# Side-chain swaps in a helical minibinder against a Lotharella protein

The target was the Maintenance of Photosystem II under High light 2 C-terminal domain-containing protein from Lotharella, possibly represented here by a single domain. The binder was a 69-residue minibinder. All structures and outcomes were computed, and none was tested by experiment.

Target sequence: MAEHYVVQAVGKLLEISEEMESENLSTATETLFKPGPNGWVTPLVQTLSEMSTTAEQRQSCAALEKSLFQMCNAAESKNIEGMRTAYSSIYSSLYNWAAKTELEGTVHKMLI

Starting design: MEEIKKAIEKTEKEIEKVKNKLQKKLEEAENSENPSAYILELIGILQTFKDLRDQLYRLKKELKEKEAQ

Here is the predicted structure of the unmutated complex.
């Protein structure tokens, strides 16, 4: 169940990247961050926070939340360079969360 | 500069391949009862996609700068 929000997030990030490349920023804003605060961003952040059990995981989750709100602000301001910066931060935070949480633990178990 | 234009074309083709792969894996994950099995692969493919998009951006910027001489 919780993992569905991560899968959805990857799909939304793909859509954002394509909409940014096409310079359809109004569409990116409407598709990904509206309507309202109950879009995909809040459930993702809540789910990852609930799955975090270490300080490193919580730090990565907090960074992800900050980056996602930066993307929302940039999209609403029609600031494509701000969106590109926020996109990179979102990706890094999500990857770091996964690498330091389930991925790193799973890989260690398989290699040991 | 034909070298830059060729690199752009190659990068665009690679992006399309990675996008199709990502879309297929997203569909598989959305239909799966165990989406956690796909998370690591999805994030990895998204990383490749982002790296290629950054590469394309740099190539297109370089081309515009040289054409503006």
């Amino acid at each position: 169940m919780a993992e569905h929000y991560v899968v959805q997030a990857v799909g939304k990030l793909l859509e954002i990247s394509e909409e940014m490349e096409s310079e359809n920023l109004s569409t990116a804003t409407e598709t990904l961050f509206k309507p309202g605060p109950n879009g995909w961003v809040t459930p993702l952040v809540q789910t990852l926070s609930e799955m975090s059990t270490t300080a490193e995981q919580r730090q990565s989750c907090a960074a992800l939340e900050k980056s996602l709100f930066q993307m929302c602000n940039a999209a609403e301001s029609k600031n494509i360079e701000g969106m590109r910066t926020a996109y990179s931060s979102i990706y890094s935070s999500l990857y770091n969360w996964a690498a330091k949480t389930e991925l790193e633990g799973t890989v260690h178990k398989m290699l040991i | 500069m034909e070298e830059i234009k060729k690199a752009i074309e190659k990068t665009e083709k690679e992006i399309e391949k990675v996008k199709n792969k990502l879309q297929k894996k997203l569909e598989e994950a959305e239909n799966s009862e165990n989406p956690s099995a796909y998370i690591l692969e999805l994030i990895g493919i998204l990383q490749t996609f982002k790296d290629l998009r950054d590469q394309l951006y740099r190539l297109k910027k370089e081309l515009k700068e040289k054409e503006a001489q």

The starting design laid two helices against a helical face of the target. From its first helix, L22, Q23, L26 and A29 covered a nonpolar strip formed by target V7, V10, G11 and L14, while K19 paired with target E18. Its second helix began with P35 and S36 beside target E3, ran I43, L46 and Q47 past the region of target Y91 and Y95, and continued to R53 and K60, both salt-bridged to target E21.

Each variant was made from the best design so far, called the reference, and compared with it. All swaps were in the binder.

Variant 1. In a word, the prediction for L26V was worse. Leucine had reached from the first helix to target V7, V10 and G11, whereas valine met only V10 and G11. Binder L40 also lost touch with target L103. The smaller side chain may have supplied too little bulk over the nonpolar strip, and the starting design remained the reference.

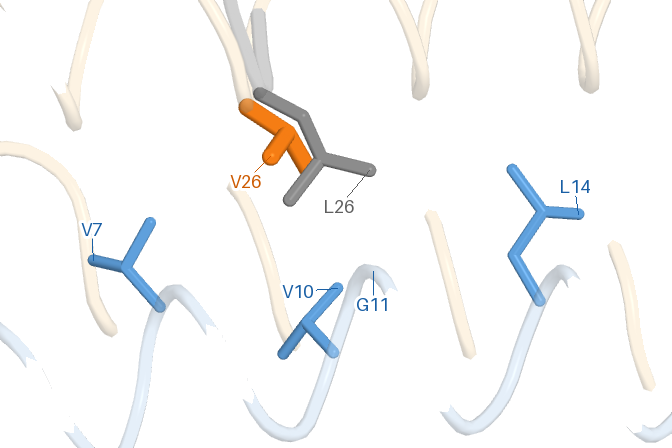
L26V beside target V7, V10, G11 and L14, with the old side chain in gray, the new one in orange and target residues in blue. Dashes in these pictures mark polar contacts in a single prediction; a bond that most other predictions lack is treated as absent in the text.

Variant 2. Introduced into the reference, L22Y and F49L produced a large loss in predicted binding. Binder L22 had rested on target V10 and L14, and F49 on target L14 and S17, so the two approached L14 from different helices. The variant could not be placed reliably, leaving no new contacts to inspect. Tyrosine may have crowded the strip, or leucine may have covered it poorly. Neither swap was kept.

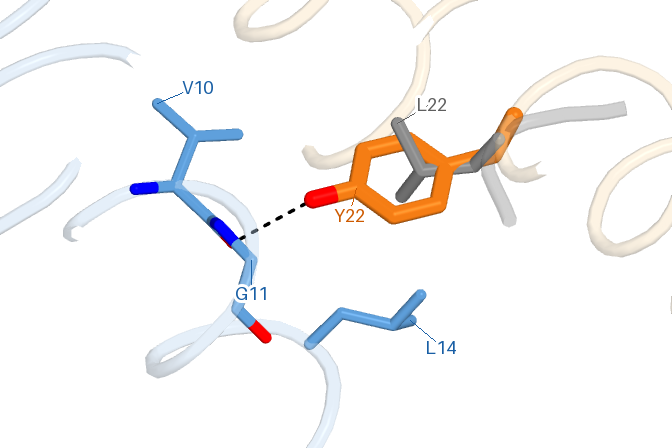
L22Y with target V10, G11 and L14.

Variant 3. Carrying P35K and L40M, the design was predicted to bind more strongly, and it became the reference. At the start of the second helix, lysine kept proline's contacts with target E3 and H4 and extended to V7. Methionine stayed on target A98 and exchanged L103 for A99 and E102, while binder K19 stopped packing against target E18. A positive charge near E3 and a flexible chain over the alanines were both plausible benefits, but the variant did not separate them.

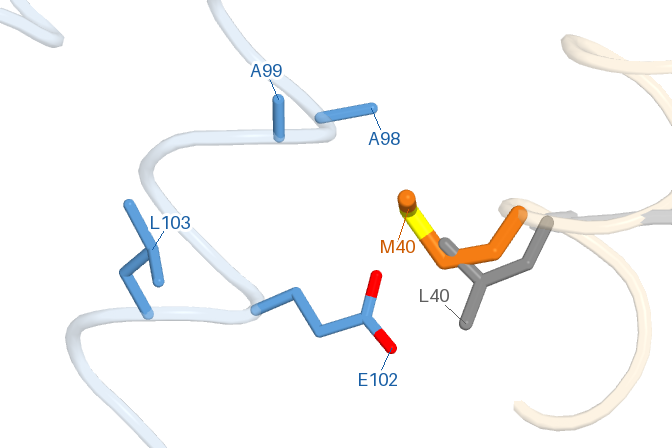
L40M among target A98, A99, E102 and L103.

Variant 4. The model estimated that M40Q left binding about the same. Where methionine had settled against target A98, A99 and E102, glutamine only grazed A98, T101, L103, T106 and V107. Elsewhere, binder K19 gained contact with target L14, and binder I43 with target A98. Close nonpolar packing at position 40 therefore seemed dispensable, or easily compensated. The reference kept M40.

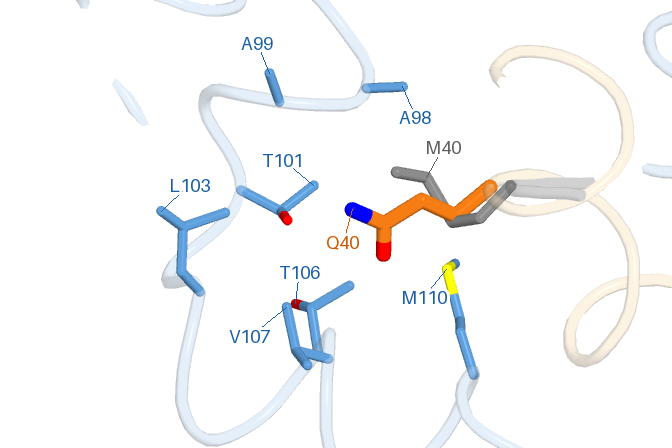
M40Q with nearby target residues, including A98, T101, L103, T106 and V107.

Variant 5. The computed verdict on I39Y with Y57W was worse, and both were discarded. Tyrosine 39 retained isoleucine's contacts with target E3 and V6, reached W97 and hydrogen-bonded to the E3 backbone. Tryptophan 57 still lay against target R84, but lacked the hydrogen bond that Y57 made to target E81 in the reference. That loss, or the cost of accommodating larger rings, may have outweighed the added contacts.

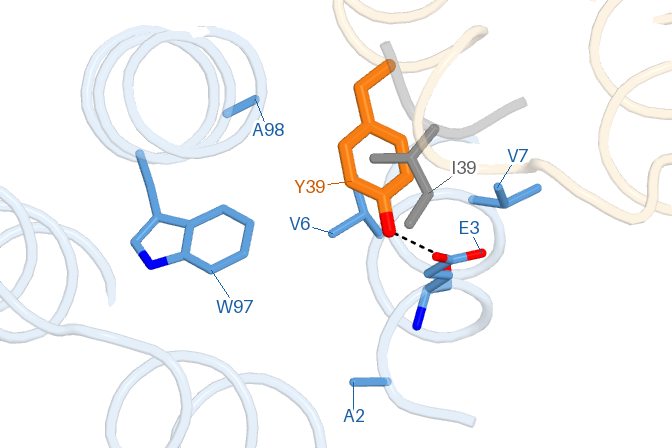
I39Y near target E3, V6, V7 and W97.

Variant 6. Placed in the reference, E2K and F49Y produced no net change in modelled binding. Binder position 2 had no lasting contact with the target as either residue. Tyrosine 49 preserved the ring's packing against target L14 and S17 and added hydrogen bonds to S17 and E18, while binder K60 lost its salt bridge to target E21. Gains and losses may have cancelled, and exposed hydrogen bonds often yield little because they replace bonds to water. The reference stood.

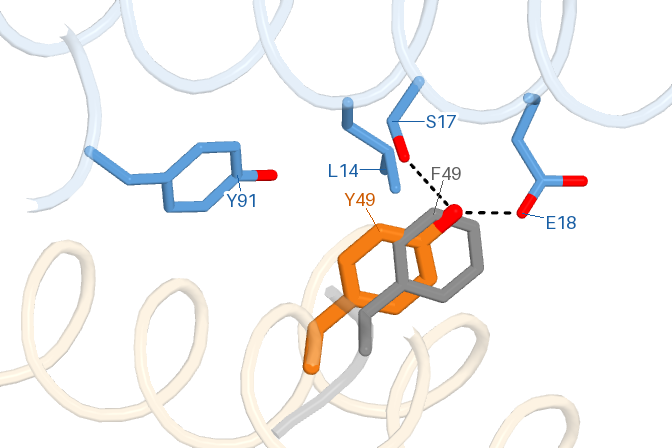
F49Y with target L14, S17, E18 and Y91.

Variant 7. With K35D and K60R, the binder was expected to be far weaker than the reference. Lysine 35 had touched target E3, H4 and V7, but aspartate held no steady contact. Nearby, binder S36 came away from target E3, and binder L42 from target V10. Arginine 60 preserved the salt bridge to target E21. Repulsion between D35 and target E3 was thus the likelier cause, although neither swap was tested alone. Both were dropped.

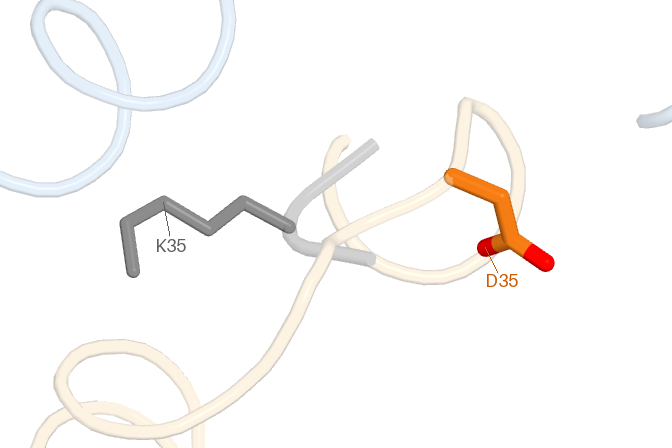
K35D, with the old binder laid onto the new pose and no target residue near enough to be drawn.

Variant 8. The model estimated that L26I and Q47K boosted binding, and both entered the reference. Glutamine 47 had by then only brushed target Y91, whereas lysine packed against it, as suits a long, positively charged chain beside an aromatic ring. Isoleucine 26 preserved leucine's volume but kept only target V10, giving up V7 and G11. Binder K19 gained contact with target L14. The contacts made K47 the easier explanation, without establishing either swap's share.

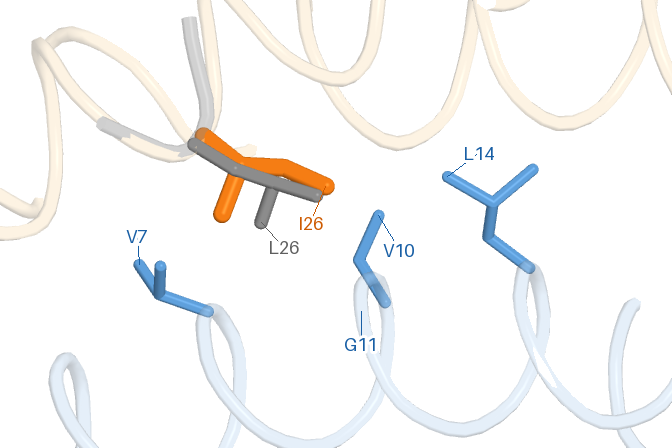
L26I beside target V7, V10, G11 and L14.

Variant 9. Put in a word, the forecast for S36H was worse. Serine and histidine both lay against target E3, so the local contacts did not explain the result. Farther along the helix, target Y91 lost its hydrogen bond to the backbone of binder I43 and its packing with binder L46. The larger residue may have shifted the seating of the helix. S36 stayed.

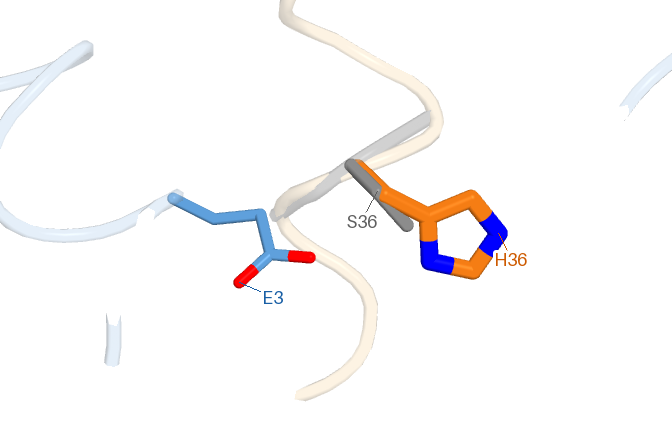
S36H next to target E3.

Variant 10. Introduced alone, I43L produced a gain in predicted binding and was carried forward. Leucine kept the backbone hydrogen bond to target Y91 and the packing against Y91 and Y95, and it added L94, which isoleucine did not reach in the reference. Since the two residues are isomers, the benefit probably came from shape. Leucine branches farther from the backbone, which may have suited both this hydrophobic patch and the binder's own helix.

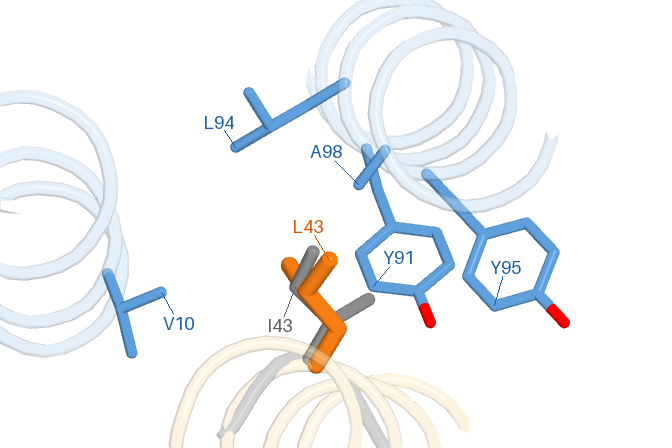
I43L among target V10, Y91, L94, Y95 and A98.

Variant 11. Carrying K19Y and K47Y, the design was predicted to be a weaker binder than the reference. Tyrosine 19 lay against target L14 and E18 but could not replace lysine's salt bridge to E18. Tyrosine 47 still met target Y91, while binder K50 lost contact with that ring. Trading flexible cations for neutral rings may have cost both charge pairing and room around Y91. The reference kept both lysines.

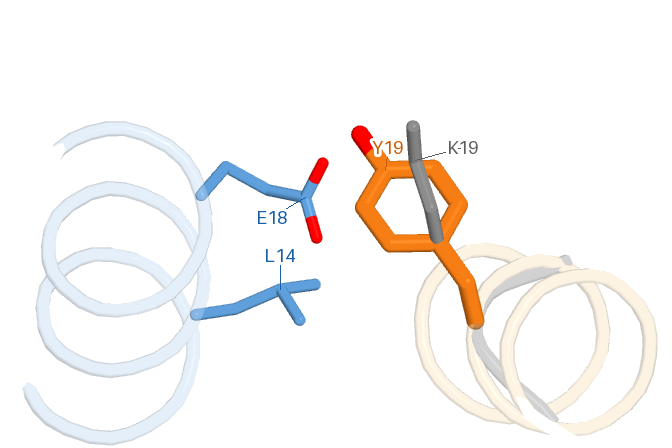
K19Y with target L14 and E18.

Variant 12. By the model's estimate, K60A greatly diminished binding. Lysine had formed a salt bridge to target E21 from late in the second helix, and with alanine no dependable binding arrangement emerged. This single swap suggested that a long, positive side chain helped to anchor that end. The bridge itself was perhaps not the whole explanation, since variant 6 had lost it at no net cost while retaining the lysine. K60 remained.

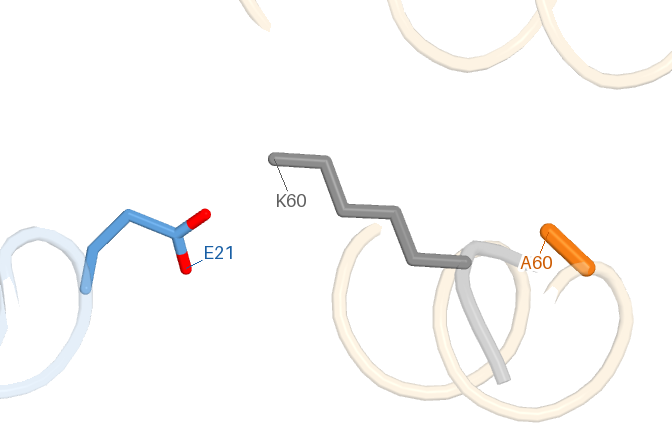
K60A and target E21, with the variant laid onto the earlier design's pose.

Variant 13. The predicted effect of K50M was, in short, neutral. Lysine had contacted target Y87, S88 and Y91, and methionine retained both tyrosines. Target E81 lost its packing with binder Y57 and its salt bridge with binder K61. A long, unbranched chain thus appeared to serve at position 50 with or without a charge. The swap was not adopted.

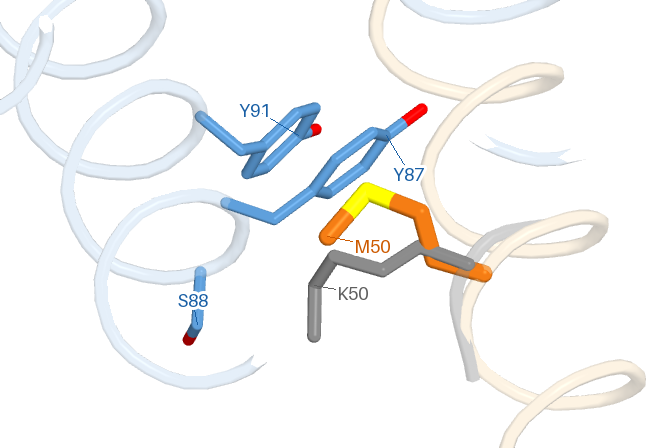
K50M beside target Y87, S88 and Y91.

Variant 14. Made in the reference, F49M produced little net change in computed binding. Methionine held target L14 but gave up S17. Among the changes elsewhere, binder L56 met target E21, and binder K50 left target Y91 and hydrogen-bonded to S88. Like tyrosine before it, methionine seemed able to cover L14 adequately, suggesting that a ring was not required. F49 was retained.

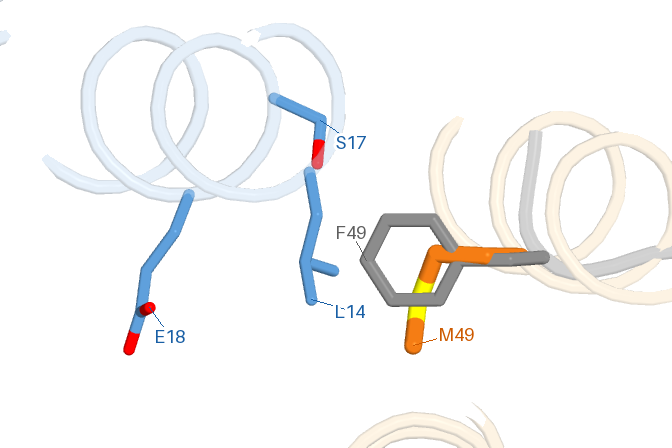
F49M with target L14, S17 and E18.

Variant 15. Bearing K47Y and K50N, the design was expected to bind more weakly than the reference. Tyrosine 47 stayed on target Y91. The shorter asparagine 50 packed against and hydrogen-bonded to target Y87, but no longer reached S88 or Y91, and binder L43 also lost its packing with Y91. Poorer enclosure of that ring was a plausible cause. K47Y had now appeared in two unfavorable pairs, though never alone, and neither swap was kept.

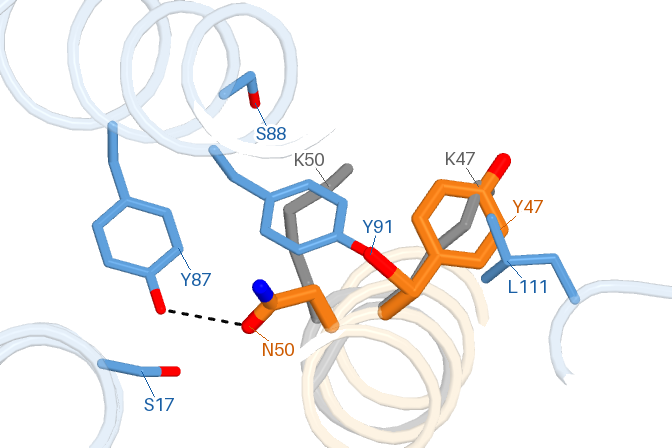
K50N and K47Y with target residues including Y87, S88 and Y91.

Variant 16. The model estimated that L43A and Y57V sharply reduced binding, and the pair was rejected. Binder L43 had lain against target Y91, L94 and Y95, while Y57 had packed against target E81 and R84 and hydrogen-bonded to E81. With both shortened, the complex could not be modelled with confidence. Support was probably removed at two separate sites, in unknown proportions.

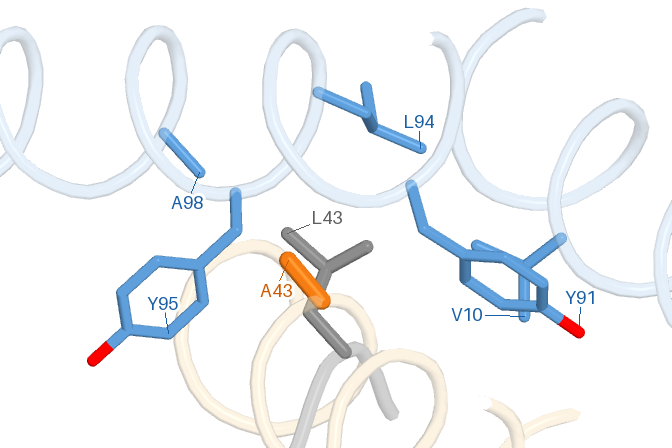
L43A with target V10, Y91, L94, Y95 and A98.

The best design overall was variant 10, which carried L26I, P35K, L40M, I43L and Q47K. It was predicted to bind far better than the starting design, and its interface was modelled with confidence.

Final design: MEEIKKAIEKTEKEIEKVKNKLQKKIEEAENSENKSAYIMELLGILKTFKDLRDQLYRLKKELKEKEAQ

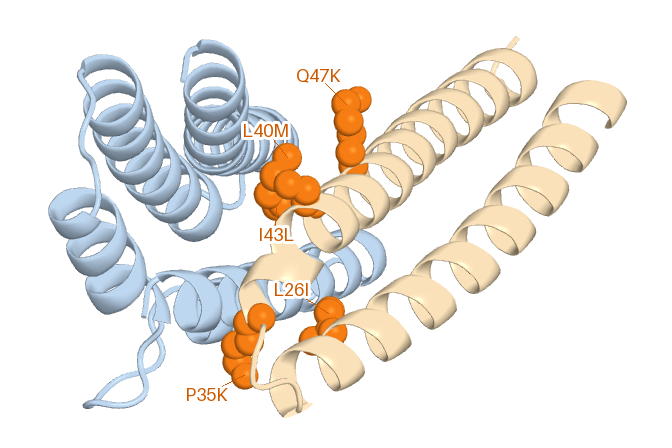
The whole final complex, with the target in pale blue, the binder in pale orange and side chains that differ from the start as orange spheres.

For this target, the predictions favored a fitted hydrophobic center bordered by positive charges. Binder L22, I26, L42, L46 and F49 covered the strip from target V7 to L14, and leucine suited position 43 better than isoleucine against target Y91, L94 and Y95. Long, flexible chains flanked Y91, with lysine at binder position 47 and lysine or methionine at 50. At the borders, binder K35, K19 and K60 faced target E3, E18 and E21 respectively, with the most direct evidence for K60, and binder Y57 engaged target E81 and R84. Position 40 tolerated glutamine, and position 49 tyrosine or methionine.

The predictions disfavored shrinking binder positions 26 or 60 and placing histidine at 36. On the less certain evidence of paired swaps, they also argued against an acid at 35, aromatic rings at 19, 22, 39 or 47, short side chains at 43 or 50, and replacing Y57.